# Reading a minibinder's interface with a hemerythrin-like protein

The target, a hemerythrin-like domain-containing protein from Pseudomonadota (possibly one domain of it): MTRTAEQPAFDALDVCHRQIQEHVLALKGLSARLATHGVDDVVRAQAGAIEAFFSSTSREHHAEEEAKVFPALLASDNPELATAVRTLQQDHGWIEENWLELAPRLRAMASGQGWIDETEFLNYAEVFVALMEGHIALEETLIYPESKARWAQAVAGRLKRLDAAQGA

The starting minibinder, 87 residues long: MRSYERRILLSKRIERKNGKLHVALARIIKPDGEPGYAFMAIAIDKNGKAVSHTKEVELDSESDEEIEKELNELTEEALEIFKDILD

Structure prediction before any mutation:
């Protein structure tokens, strides 16, 4: 008998999506200010907070999805769900690769160490924002609703089996 | 599962009348753990709304000529896929 898998912490996952969206907006704001004002004191202060969030909390969020959300959907017989999850896995890879380009530049802004090619930064930021926004949209329109529904069904089935065993 | 690793081999940006296209070709670790290659395209319209396309691809070699040739061919395909956004 397969052990009942640990339920994803959906409330925490949903909260983290709001945090990601807030920091994506912060990155967009930093990018706009960089383009018009260069690296000023506002850009320096914002760069550190953005770098810290995407290098820690955002990565942990993606790891949680891969550990707790994606496996059951990949195991399903629904090819639309499997295709969507494979897209999300690829997104995590492309997001991380673009983040590896952004993070050192944000740290340089925050510390005042080194020169930043603004055009190159803005291009990487545009790609990262596009990937992240599309990624969350796919998760929230298809993957999270399906995962939540499947877990609700699994919980109901466990309670029914427990009730039957006690009634025997 | 930690098969996130990829290395961008070449990327480019293409401006169009009604949007822009970002493309990249990368070496990857596939879900089965085997090495491979992937292509990504992101089309962004005038309003900043983005649509993406990614797929696994094959390369005959990692010479600069082959990478550029393959990226250009995949880019032409992506331009057709996203023509309603870009043109």
């Amino acid at each position: 008998m397969t052990r009942t898998a640990e339920q994803p912490a959906f409330d925490a996952l949903d909260v983290c999506h709001r945090q990601i969206q807030e920091h994506v907006l912060a990155l967009k704001g930093l990018s706009a200010r960089l383009a018009t004002h260069g690296v000023d004191d506002v850009v320096r202060a914002q760069a550190g907070a953005i770098e810290a969030f995407f290098s820690s909390t955002s990565r942990e969020h993606h790891a949680e999805e891969e550990a707790k959300v994606f496996p059951a959907l990949l195991a399903s017989d629904n090819p639309e769900l499997a295709t969507a999850v494979r897209t999300l896995q690829q997104d995590h890879g492309w997001i991380e690769e673009n983040w590896l380009e952004l993070a050192p530049r944000l740290r340089a802004m925050a510390s005042g160490q080194g020169w930043i090619d603004e055009t190159e930064f803005l291009n990487y930021a545009e790609v990262f924002v596009a990937l992240m926004e599309g990624h969350i949209a796919l998760e929230e329109t298809l993957i999270y609703p399906e995962s939540k529904a499947r877990w609700a069904q699994a919980v109901a089935g466990r309670l029914k089996r427990l009730d039957a065993a006690q009634g025997a | 599962m930690r098969s996130y690793e990829r290395r961008i081999l070449l990327s480019k940006r293409i401006e169009r009348k009604n949007g822009k296209l970002h493309v990249a070709l990368a070496r990857i670790i596939k879900p089965d753990g085997e090495p491979g290659y992937a292509f990504m395209a992101i089309a962004i319209d005038k309003n900043g709304k983005a649509v993406s396309h990614t797929k696994e691809v094959e390369l005959d070699s990692e010479s600069d000529e082959e990478i550029e040739k393959e990226l250009n061919e995949l880019t032409e395909e992506a331009l057709e896929i996203f023509k309603d956004i870009l043109d």

The site lies on the target's helices. It includes W94, flanked by Q90, G93 and E97, and the nonpolar V127, A130 and L131, bordered by N123 and E126. The binder faces it with four strands, and a loop reaches the target's E66.

All structures here are computed, and each change in binding is a model's estimate, not a measurement.

## Round 1: R2S

The binder's loop residue R2 forms a salt bridge with the target's E66. Would the binder bind better or worse after R2S?

Prediction: Better.

S2 makes no lasting contact with the target, so the contacts do not explain the gain. Perhaps an exposed salt bridge does not repay the cost of holding a long, flexible arginine still. R2S enters the running best.

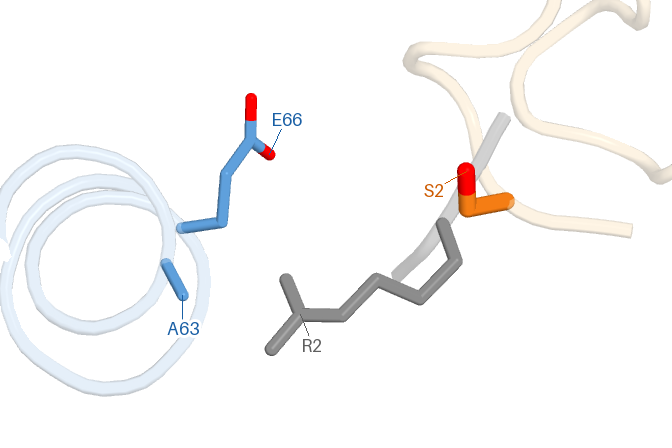
R2S, with the old side chain in gray, the new one in orange, and the target's A63 and E66 in blue. These views use one predicted model apiece and draw its polar contacts as dashes; the text follows the consensus of the predictions, so the two can differ.

## Round 2: K20Y

On the binder's second strand, K20 lies against the target's E126 and pairs with its charge. What does K20Y do to the interaction?

Prediction: It loosens the interaction greatly.

The model cannot place this variant with confidence, so there are no new contacts to read. Tyrosine removes the positive charge and adds a rigid ring, and either may be unwelcome beside E126. The running best keeps K20.

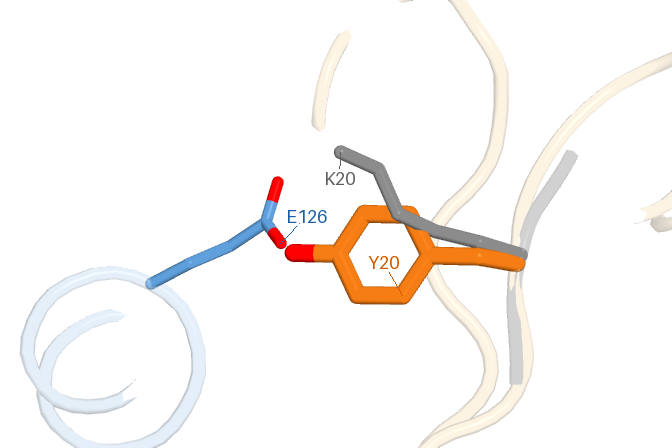
K20Y beside the target's E126, with the variant laid onto the earlier design's pose.

## Round 3: R13V and S52I

The binder's R13, on the first strand, touches and hydrogen-bonds to the target's N123, while S52, on the fourth, has no steady partner. Do R13V and S52I together strengthen, weaken or preserve binding?

Prediction: They strengthen it, by this estimate.

V13 still touches N123, without the hydrogen bond, and I52 meets the target's L131. The binder's I8 gains a backbone hydrogen bond to the target's E97. Meanwhile, the target's E126 loses its packing with K20, and W94 loses its contact with A24 and its hydrogen bond with T54.

Covering a leucine with an isoleucine plausibly helps, but neither mutation is tested alone. Both are carried forward.

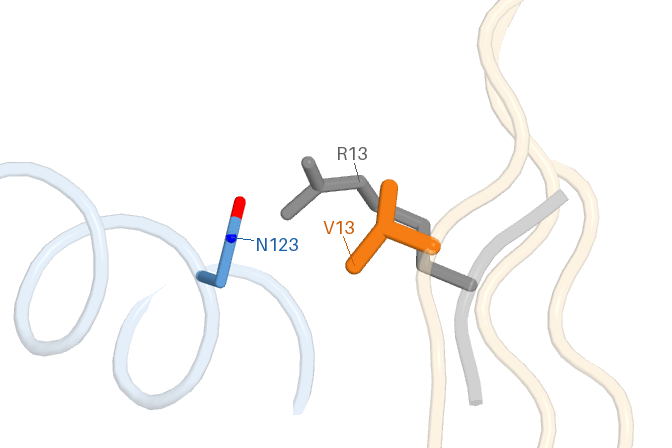
R13V beside the target's N123.

## Round 4: R7Q and A50L

The binder's R7, on the first strand, only grazes the target's E97, and A50, on the fourth, rests on the target's A130. Would the binder bind better or worse after R7Q and A50L?

Prediction: Far worse, apparently.

Q7 still grazes E97, L50 still rests on A130, and the binder's R6 gains a hydrogen bond to the backbone of the target's Q90. None of this explains the drop. Lost attraction to E97 or an awkward leucine shape could be responsible. Neither mutation is kept.

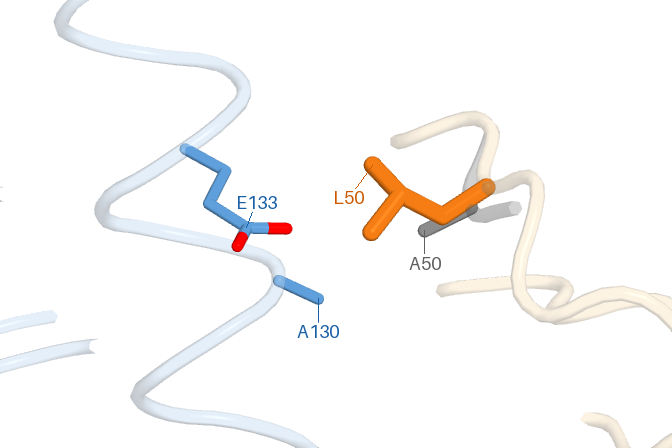
A50L with the target's A130 and E133.

## Round 5: A50F

The binder's A50 offers only a methyl group to the target's A130. What does A50F do to the interaction?

Prediction: Nothing notable; the interaction holds.

F50 spreads across the target's A130, E133 and G134, yet the wider contact brings no predicted benefit. Since a large ring fits, size alone at this position is unlikely to explain round 4. The running best keeps A50.

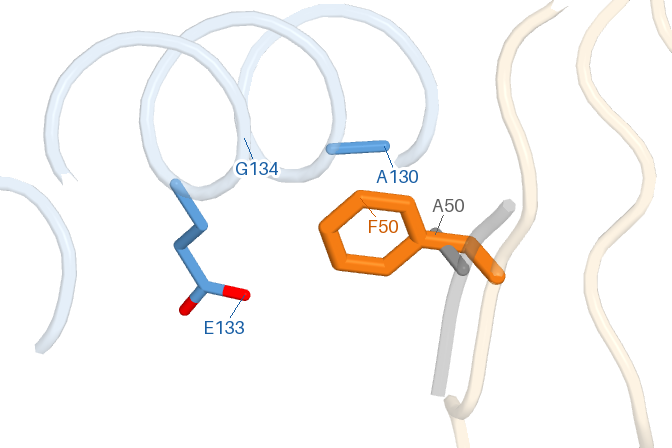
A50F with the target's A130, E133 and G134.

## Round 6: R6V

On the binder's first strand, R6 lies across the target's Q90, G93 and W94. What is your best estimate: does R6V strengthen, weaken or preserve binding?

Prediction: Strengthens, by this estimate.

V6 sits against the target's G93, W94 and E97. The binder's I8 now reaches W94 too, and its Y4 trades a hydrogen bond to the target's Q89 for packing against Q90.

Glycine leaves a shallow hollow on a helix, and a compact, nonpolar valine probably suits this one beside the tryptophan ring. Valine also favors strands. R6V joins the running best.

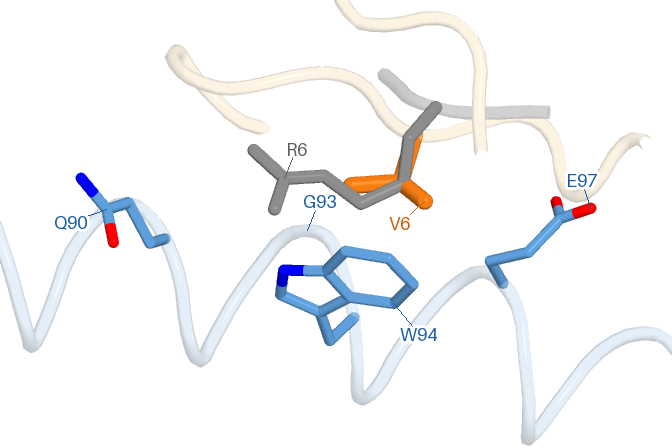
R6V with the target's Q90, G93, W94 and E97.

## Round 7: S2D

In the running best, S2 just brushes the target's E66, H92 and G93. Would the binder bind better or worse after S2D?

Prediction: Neither, it should be similar.

D2 has no steady partner. The loop probably lets its negative charge stay clear of E66. S2 stays.

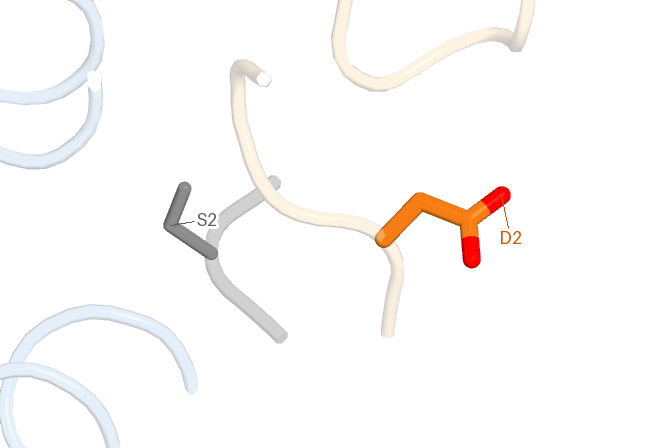
S2D, with the old binder laid onto the new pose and no target residue close enough to draw.

## Round 8: F39S and I52V

The binder's F39, on the third strand, skims the target's W94, while its I52 presses on L131. What do F39S and I52V do to the interaction?

Prediction: Nothing notable; it holds.

S39 still skims W94, and V52 contacts the target's A130 instead of L131. Elsewhere, the binder's S2 hydrogen-bonds to the backbone of the target's G93, and its K20 and T54 settle against E126 and W94, respectively. These adjustments may offset the smaller side chains. The running best is unchanged.

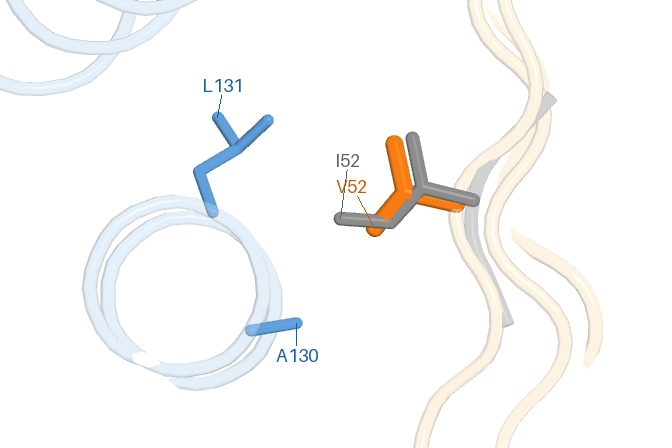
I52V with the target's A130 and L131.

## Round 9: S2H and I44N

The binder's S2 lightly touches the target's E66, H92 and G93, and its third-strand I44 leans on E126. Do S2H and I44N strengthen, weaken or preserve binding?

Prediction: They preserve it, by this estimate.

H2 finds no lasting contact, and N44 hardly reaches E126. Isoleucine against a charged glutamate may have been contributing little. Neither mutation is carried forward.

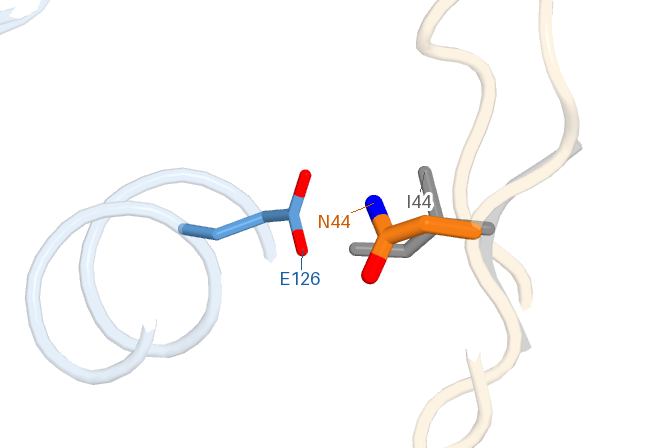
I44N beside the target's E126.

## Round 10: I8H and I44N

The binder's first-strand I8 touches the target's W94 and E97, with a backbone hydrogen bond to the latter, and its I44 leans on E126. Would the binder bind better or worse after I8H and I44N?

Prediction: Neither, it should be about the same.

H8 keeps those contacts, while N44 has no steady partner. The binder's A38 gains contact with W94, and its I42 leaves the target's V127. Histidine probably serves because its ring can also pack, and a backbone bond needs no particular side chain. The running best stands.

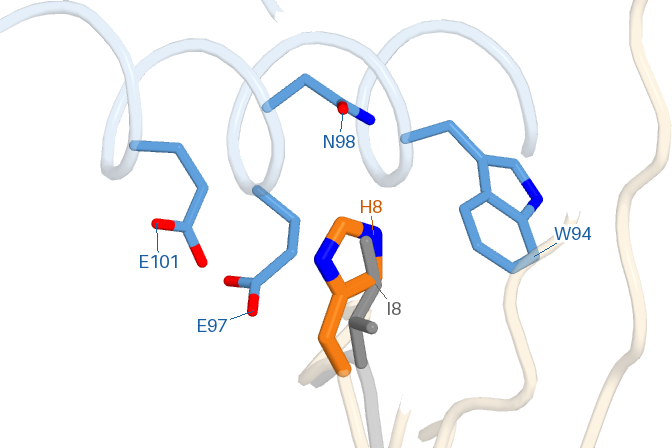
I8H with the target's W94, E97, N98 and E101.

## Round 11: H22N and L59I

On the binder's second strand, H22 touches the target's N123, E126 and V127 and hydrogen-bonds to E126. The binder's loop residue L59 has no regular target contact. What do H22N and L59I do to the interaction?

Prediction: Little; the interaction holds.

N22 retains only V127, and I59 remains unengaged. The histidine's hydrogen bond therefore looks dispensable, perhaps because water can satisfy E126 instead. Neither mutation is kept.

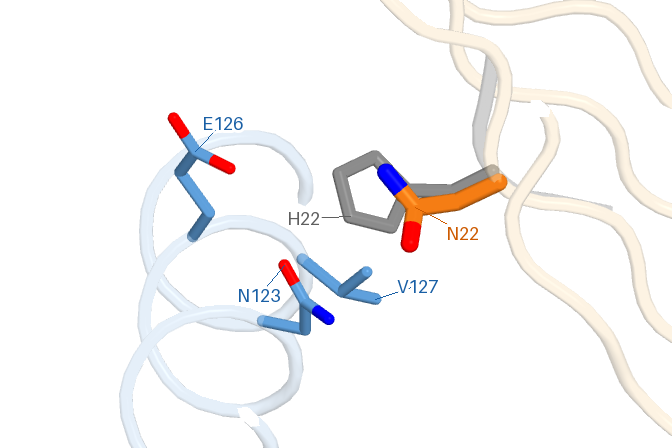
H22N with the target's N123, E126 and V127.

## Round 12: S3N

The binder's loop residue S3 hydrogen-bonds to the target's E66. Does S3N strengthen, weaken or preserve binding?

Prediction: Preserves it, by this estimate.

N3 bonds to E66 through its backbone, so one polar link likely stands in for another. The running best keeps S3.

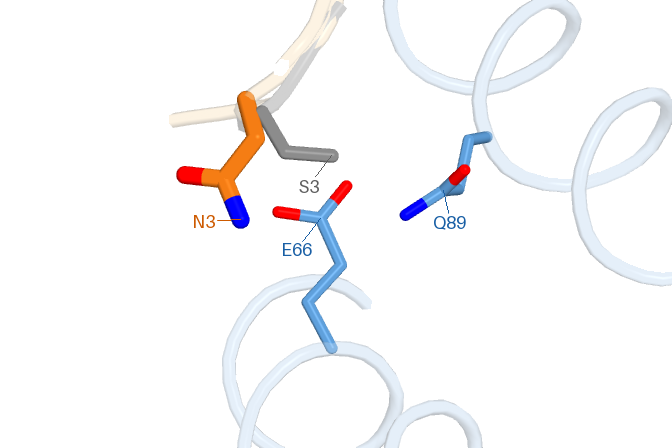
S3N with the target's E66 and Q89.

## Round 13: V6E

The binder's V6 nestles against the target's G93, W94 and E97. Would the binder bind better or worse after V6E?

Prediction: Much worse, apparently.

E6 still touches G93 and W94 and adds a hydrogen bond to the W94 backbone. However, it loses E97, and the binder's I8 loses W94. A new bond probably cannot pay for partly burying a carboxylate near another negative charge. With arginine also trailing valine, this spot seems to prefer a compact, uncharged residue. V6 stays.

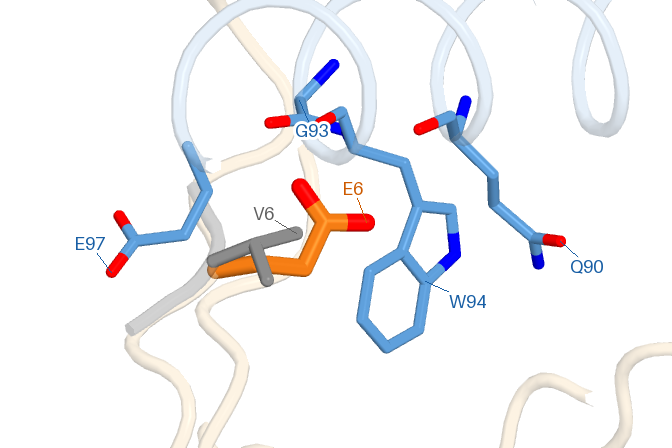
V6E with the target's Q90, G93, W94 and E97.

## Round 14: S2N and P31N

In the binder's loops, S2 grazes the target's E66, H92 and G93, and P31 grazes the target's Q89. What do S2N and P31N do to the interaction?

Prediction: Nothing of note; the interaction holds.

N2 has no steady contact. N31 lies against Q89 and hydrogen-bonds to it, while the binder's A50 loses the target's A130. The gain and loss may cancel, or both may be minor. The running best is unchanged.

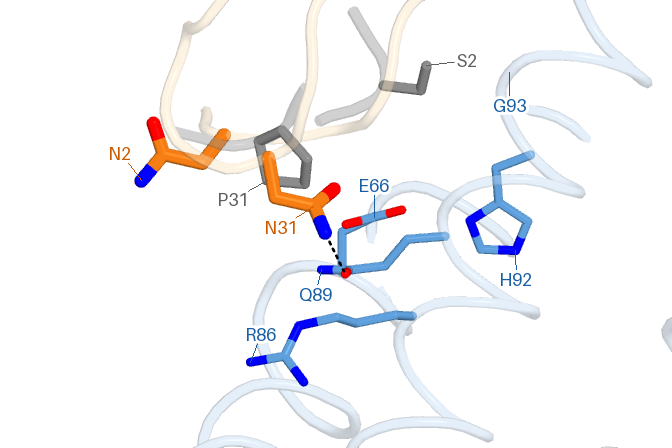
P31N and S2N with the target's E66, R86, Q89, H92 and G93.

## Round 15: A26L and I52M

The binder's A26, on the second strand, sits against the target's W94, and its I52 against L131. Do A26L and I52M strengthen, weaken or preserve binding?

Prediction: They weaken it greatly, by this estimate.

No reliable arrangement of the complex emerges. Leucine may crowd W94 where alanine fits, or flexible methionine may cover L131 poorly, and this pair cannot separate the two. Neither is kept.

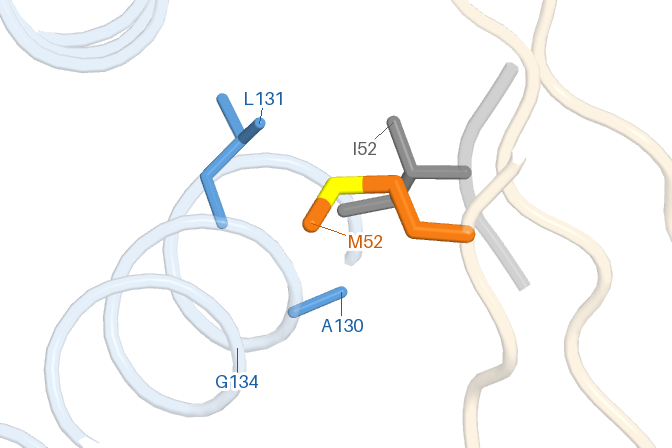
I52M with the target's A130, L131 and G134.

## What this target wants

The overall best is the design from round 6, carrying R2S, R6V, R13V and S52I. It is predicted to bind far better than the start, with a confidently modelled interface.

Its sequence: MSSYEVRILLSKVIERKNGKLHVALARIIKPDGEPGYAFMAIAIDKNGKAVIHTKEVELDSESDEEIEKELNELTEEALEIFKDILD

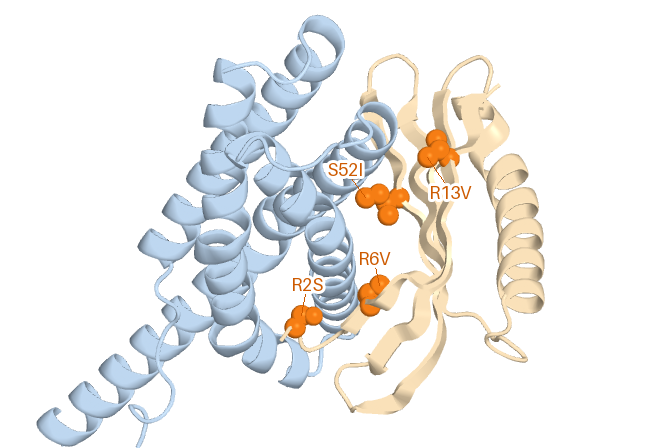
The whole final complex, with the target in pale blue, the binder in pale orange, and side chains that differ from the start as orange spheres.

The predictions favor a nonpolar strand face over two patches of the target. The binder's V6, I8, A26 and M40 surround W94, while its M40, I42, A50 and I52 cover the patch of V127, A130 and L131. The clearest preference is for compact valine at position 6. M40 and I42 are never varied, so their role rests on contacts alone.

At the acidic edges, the favored design pairs its K20 with the target's E126 and its R7 with E97. Binder position 2 does better with serine than arginine and accepts other polar residues. Positions 3, 8, 22, 31, 39 and 44 tolerate the substitutions tried, as 50 does phenylalanine and 52 valine, without predicted gain.

The predictions argue against charge at binder position 6, especially glutamate, and against tyrosine in place of K20. They also disfavor R7Q with A50L and A26L with I52M, though in each pair the responsible mutation remains unknown.